User: A tyrosine on a strand sits amid loops at this site on a DUF2141 domain-containing protein from Alphaproteobacteria. How does my nanobody meet it?

Target: MKLITATAACIFALAVLSNGHAYADQVSLDVRVDNVRPDQGQVRVALYDESTWLGEPVIGQQIDSTGTSVTVRLLAPASGRYGLAAYQDINQDGRLNRNVLGMPSEPTAFSNDAPMNFGPPRFADAALDVSAPSQTVLTLR

Starting nanobody: QVQLVESGGALVQPGGSLRLSCAASGFTSDPELSRWYRQAPGKEREWVAGMSDVFGGISYEDSVKGRFTISRDDARNTVYLQMNSLKPEDTAVYYCNVYDGREYWGQGTQVTVSS

Predicted structure:
Amino acid sequence: MKLITATAACIFALAVLSNGHAYADQVSLDVRVDNVRPDQGQVRVALYDESTWLGEPVIGQQIDSTGTSVTVRLLAPASGRYGLAAYQDINQDGRLNRNVLGMPSEPTAFSNDAPMNFGPPRFADAALDVSAPSQTVLTLR
Amino acid sequence: QVQLVESGGALVQPGGSLRLSCAASGFTSDPELSRWYRQAPGKEREWVAGMSDVFGGISYEDSVKGRFTISRDDARNTVYLQMNSLKPEDTAVYYCNVYDGREYWGQGTQVTVSS
Repeated sequence: MKLITATAACIFALAVLSNGHAYADQVSLDVRVDNVRPDQGQVRVALYDESTWLGEPVIGQQIDSTGTSVTVRLLAPASGRYGLAAYQDINQDGRLNRNVLGMPSEPTAFSNDAPMNFGPPRFADAALDVSAPSQTVLTLR
Repeated sequence: QVQLVESGGALVQPGGSLRLSCAASGFTSDPELSRWYRQAPGKEREWVAGMSDVFGGISYEDSVKGRFTISRDDARNTVYLQMNSLKPEDTAVYYCNVYDGREYWGQGTQVTVSS
């Protein structure tokens, strides 16, 4: 008995699935934000690629500060290197407020706890490899 | 009331330059994101350039990098898009977009690049 049709169907089905997969290769990233001031505005989280670091977010989410820790899910559009930034908008003006020295006066966080030495963190210090569904933690400071 | 008014769109030859302006009124402070989008005939609206007041970043769509520059004049509450080395492919209605807790759009200004 010839099962050549079953073999051909498997090859054809794999080719069709590969084409469908090319259009739906988003990667989920669960971001837990710690050290949140409860019931004070919203926590805002943004995902960036290297070319848009700290400028235009690839995607963003916001969530009410209902506890000392909150979690948002971000859907990265593809596998790649990304950086995360977050802040808590305590006075609910949609902005990151700054003190008289030009430094953030509201809590901020960056992936890998990247430092703010003489300005914004470098993308290289904040970079995460996002290739599979994963979780990461940002700690507001 | 919040209003965004674009101006500066014109007919220009390839290789020419234009500066678009977006005058903002009704905001109490600088917006978090200031952006330019464009929509060519028969195409979807696409992001062109943006600047973040939150973290200070400026970014551009790849096809305009090195040719377009976004900037702001805080004294006039105005965002600019300087467009140099214009190509026929840049022909579109250009829209100002601002995010400040809510998203706001202007009415658009027409840029036409043709010989």

Expert: Every structure and binding effect here is predicted, not measured. Numbering runs sequentially along each chain, not by an antibody scheme. The tyrosine, target Y87, touches binder E32 in CDR1 and V54 and F55 in CDR2. Binder E32 and R35 form salt bridges with target R44 and E56, respectively.

User: What happens to binding if the first step is D53L+F55W?

Expert: It is predicted to improve, making this the current lead. In CDR2, W55 keeps the phenylalanine's packing against target L54, A85, Y87, L96 and F110, adds A86 and T108, and hydrogen-bonds to Y48. Position 53 has no steady contact before or after. The larger indole plausibly fills the pocket better, though neither mutation is tested alone.

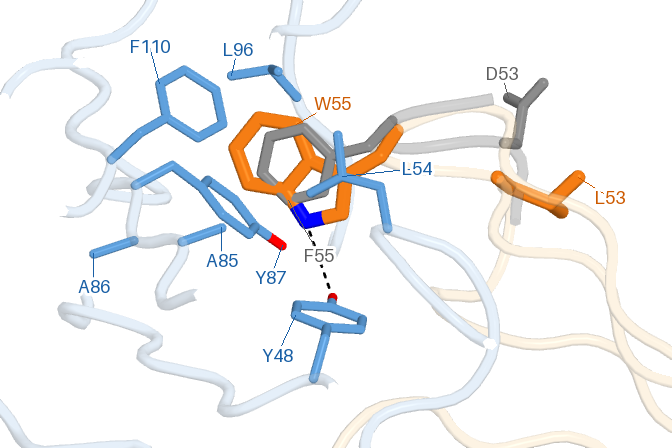
D53L+F55W is shown with target Y48, L54, A85, Y87 and F110, with old side chains gray, new ones orange and target residues blue. Here and below, any dashes link polar atoms that lie close in one sampled model; the discussion ignores those that don't recur across predictions.

User: Does R35S leave affinity intact?

Expert: No, predicted affinity drops sharply. Serine lacks the charge and reach for this CDR1 position's salt bridge to target E56, and no reliable binding arrangement emerges.

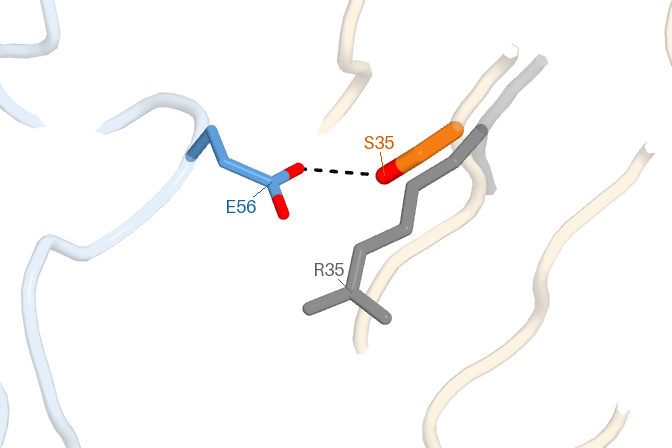
R35S is shown with target E56.

User: Does R35N make a better or a worse binder?

Expert: A far worse one, by prediction, with no settled placement. Asparagine can hydrogen-bond, but apparently cannot replace arginine's charge pairing with target E56.

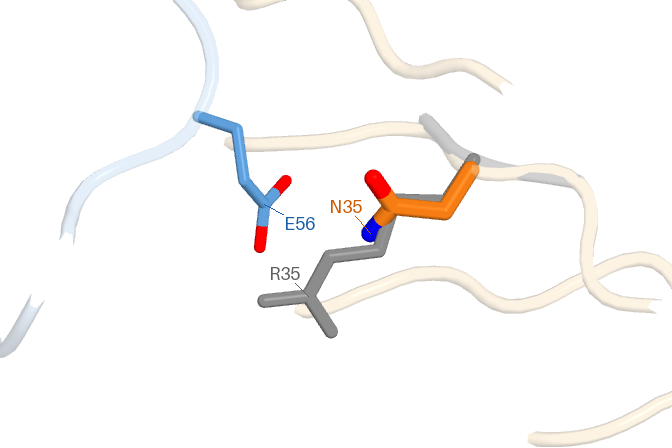
R35N is overlaid on the earlier pose beside target E56.

User: If S59P+G101P were the only difference from the current lead, would binding stay the same?

Expert: No, it is expected to fall steeply, and the complex becomes uncertain. In CDR2, S59 touches target T52 and hydrogen-bonds to the E56 backbone, while G101 in CDR3 has no steady contact. Proline removes the serine hydroxyl and could distort either loop.

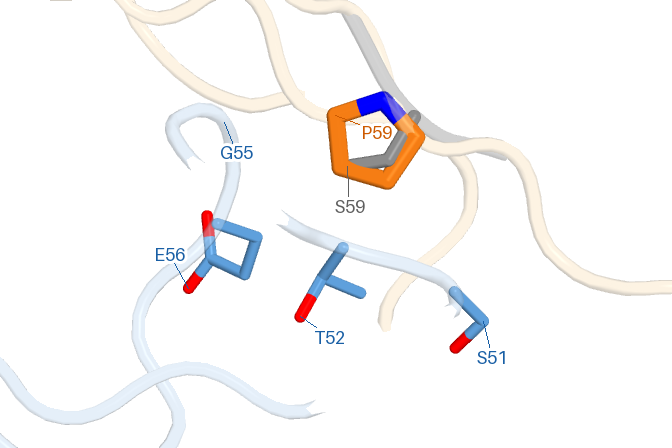
S59P is overlaid on the earlier pose near target T52, G55 and E56.

User: What happens with V54T+I58V?

Expert: Modelled binding gets much weaker, with no convincing fit. In CDR2, V54 rests against target Y87 and L96 and makes a backbone hydrogen bond to R98; binder I58 only grazes target G55. A hydroxyl may suit that hydrophobic patch poorly, but either mutation could be responsible.

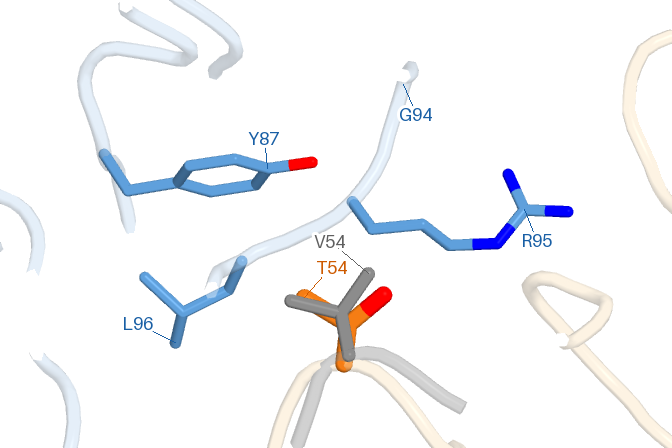
V54T is shown with target Y87, G94, R95 and L96.

User: Does affinity survive R35N+D100S?

Expert: No, computed affinity plunges and the binder's position is unresolved. R35N alone already does this, presumably by removing the bridge to target E56. That reveals little about D100 in CDR3, which merely brushes target G94.

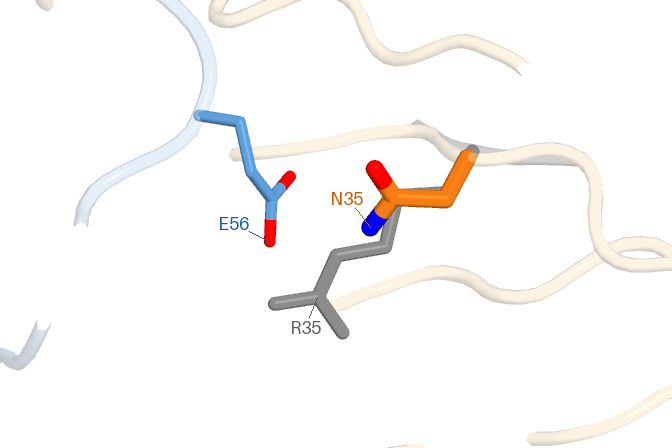
R35N is laid onto the earlier pose next to target E56.

User: Is the binder better or worse with G57Q?

Expert: Better, in the prediction, and it becomes the current lead. This CDR2 position trades a backbone hydrogen bond with target L54 for packing against it, and binder E32 regains its starting hydrogen bond to target Y87. Glutamine probably supplies contact surface that glycine lacks.

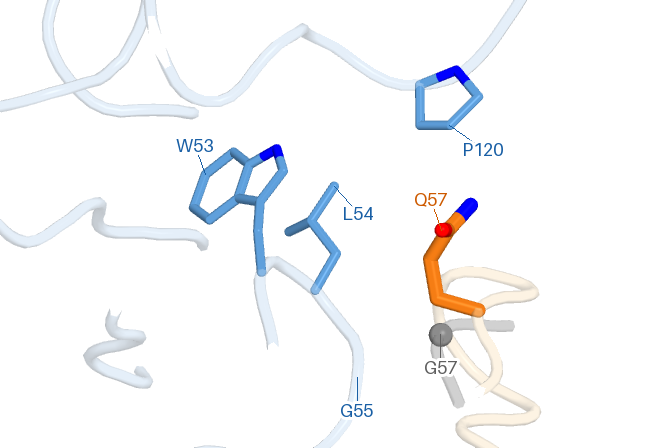
G57Q is shown with target W53, L54, G55 and P120.

User: With R35H as the only change, would binding hold steady?

Expert: No, a large decrease is predicted, without a dependable pose. Histidine is shorter than arginine and mostly neutral, so it likely cannot sustain the bridge to target E56.

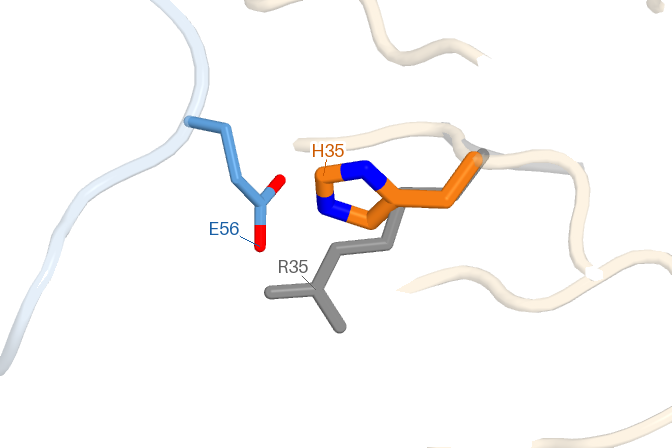
R35H is overlaid on the earlier pose beside target E56.

User: What happens if we go with S29K+S34M?

Expert: Predicted binding improves, and both CDR1 mutations join the current lead. S29 lies against target R95, whereas K29 meets target G94 and forms a salt bridge with D89. That attraction may outweigh repulsion from nearby target R44. Position 34 has no steady contact either way, though an indirect contribution remains possible.

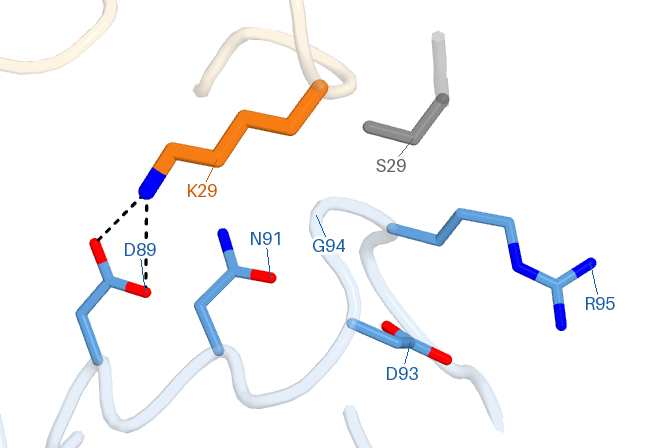
S29K is shown with target D89, N91, G94 and R95.

User: Does V54M leave affinity intact?

Expert: Yes, computed affinity is about the same, so the current lead stays. Methionine keeps the contacts with target Y87 and R98 and reaches P104, while binder D30 gains a backbone hydrogen bond with target G94. The additions bring no clear benefit.

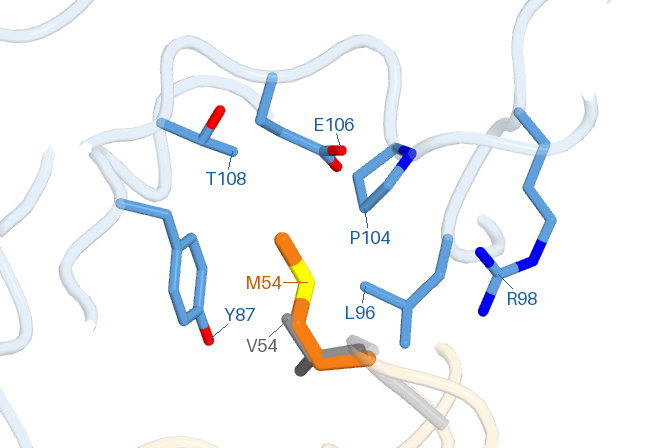
V54M is shown with target Y87, L96, R98 and P104.

User: Would you rate R35H+Q57N better or worse?

Expert: Far worse for predicted binding, with no trustworthy arrangement. The original residues bridge to target E56 and rest on target L54, respectively. R35H alone causes a large loss, masking any effect of Q57N.

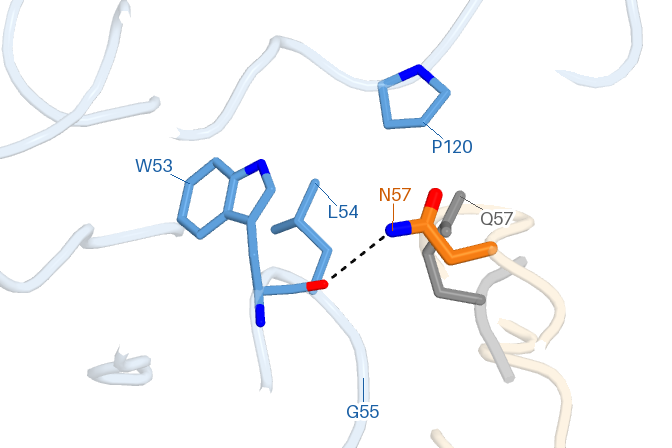
Q57N is shown with target W53, L54, G55 and P120.

User: If only K29Q+Q57L differed from the current lead, would binding be unchanged?

Expert: No, it is expected to decrease greatly. Neutral Q29 loses the bridge to target D89 and just skims R95, while binder L57 still contacts target L54. The binder shifts, losing hydrogen bonds from its E32, W47 and L53 to target Y87, E56 and R98, respectively. The missing charge is a plausible cause, but is not isolated.

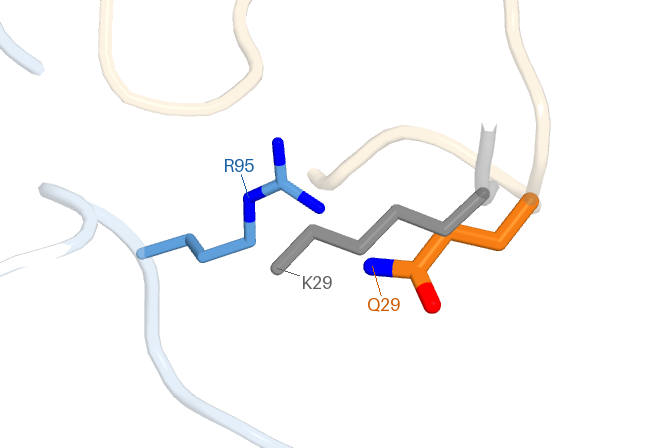
K29Q is shown near target R95, with the old binder laid onto the new pose.

User: What does S59N+E103D do to binding?

Expert: Very little, by prediction, and the current lead stays. Like serine, N59 touches target T52 and hydrogen-bonds to the E56 backbone, suggesting another small polar residue serves. Position 103 in CDR3 has no steady contact in either form. Binder D30 gains a backbone bond with target G94.

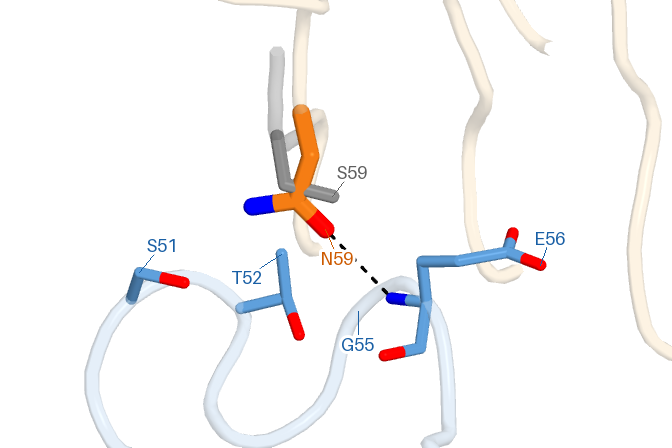
S59N is shown with target S51, T52, G55 and E56.

User: Does S52R+L53M preserve affinity?

Expert: No, modelled affinity drops heavily and no clear pose remains. In the current lead's CDR2, S52 sits against target G55, and L53 makes a backbone hydrogen bond to target R98. Arginine may be too bulky there, though this step cannot separate the mutations.

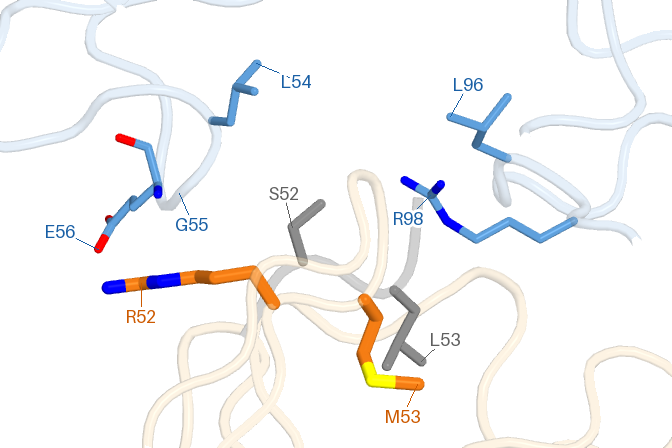
S52R+L53M is shown with target L54, G55, E56, L96 and R98.

User: Does Q57N+S59K give a better or a worse binder?

Expert: A worse one, as predicted. N57 keeps contact with target L54 and adds hydrogen bonds to the W53 and L54 backbone, and binder D30 bonds with target G94. However, K59, lying against target T52 and G55, loses its hydrogen bond to E56, as does binder framework residue W47. Those losses may outweigh the gains.

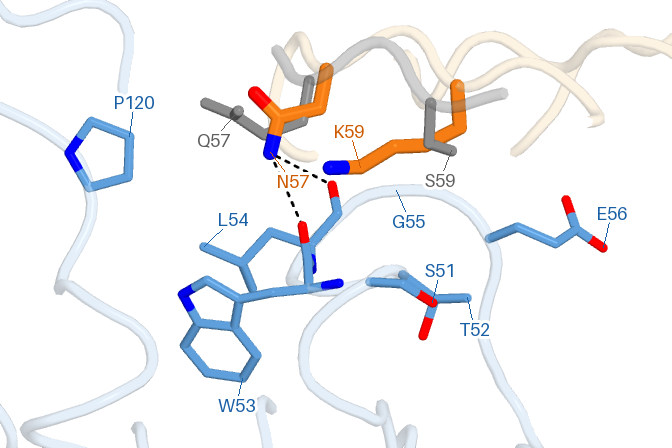
Q57N+S59K is shown with target T52, W53, L54, G55 and E56.

User: Would binding stay the same with just T28I+L53F?

Expert: No, it is predicted to decrease. In CDR1, I28 loses threonine's faint contact with target G94. F53 loses the backbone bond to target R98 and only grazes R95. The binder moves, bringing its W55 against target L96 but taking its K29 away from target D89, G94 and R44. The bulky ring might drive this shift, although T28I could contribute.

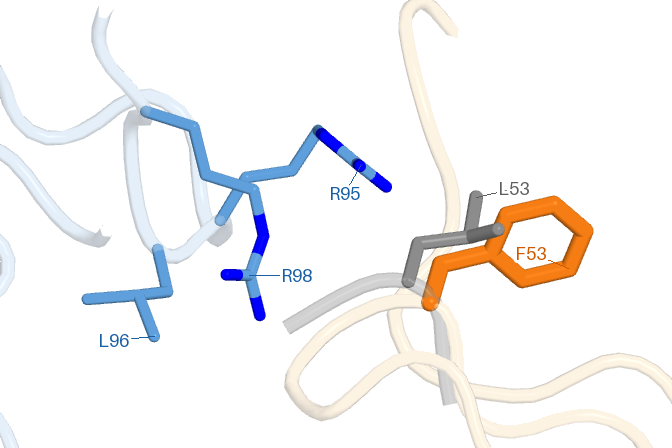
L53F is shown with target R95, L96 and R98.

User: What happens with D100E?

Expert: Computed binding is roughly unchanged, so the mutation is not kept. A backbone hydrogen bond to target R44 gives way to a salt bridge, but glutamate also approaches negatively charged target D89, so the effects may cancel. Binder D30 again bonds with target G94.

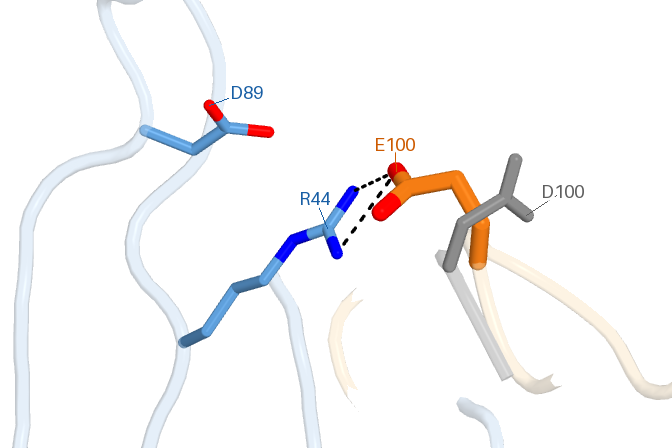
D100E is shown with target R44 and D89.

User: Which design is best overall?

Expert: The one carrying S29K+S34M+D53L+F55W+G57Q. It is predicted to bind far better than the start, with a confidently modelled interface.

Its sequence: QVQLVESGGALVQPGGSLRLSCAASGFTKDPELMRWYRQAPGKEREWVAGMSLVWGQISYEDSVKGRFTISRDDARNTVYLQMNSLKPEDTAVYYCNVYDGREYWGQGTQVTVSS

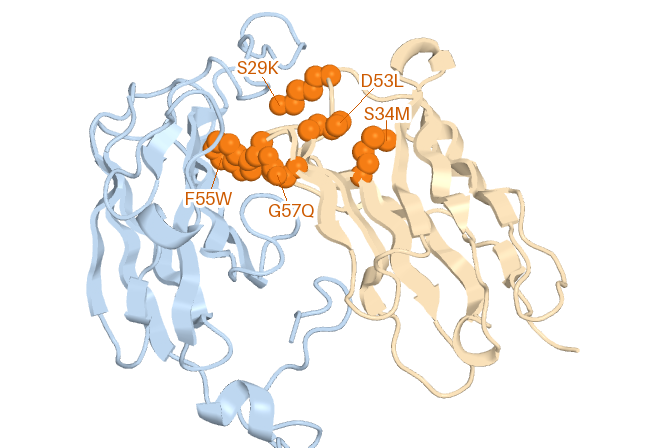
The whole final complex shows the target pale blue, the binder pale orange and side chains that differ from the start as orange spheres.

User: What does this target want from a binder?

Expert: The predictions favor a large aromatic at binder position 55, where tryptophan packs among target L54, Y87 and F110 and hydrogen-bonds to Y48. They also favor matched charges: binder R35 with target E56, binder E32 with target R44, and probably binder K29 with target D89. The case for R35 is clearest, since every replacement tried fares far worse; W55 and K29 each arrive with a second mutation, and E32 is never varied.

Elsewhere in CDR2, they favor hydrophobic valine or methionine at 54, glutamine over glycine at 57, and a small hydrogen-bonding residue at 59. More tentatively, because the evidence comes from paired mutations, they discourage bulk at 52, an aromatic at 53, a polar residue at 54, and proline or lysine at 59.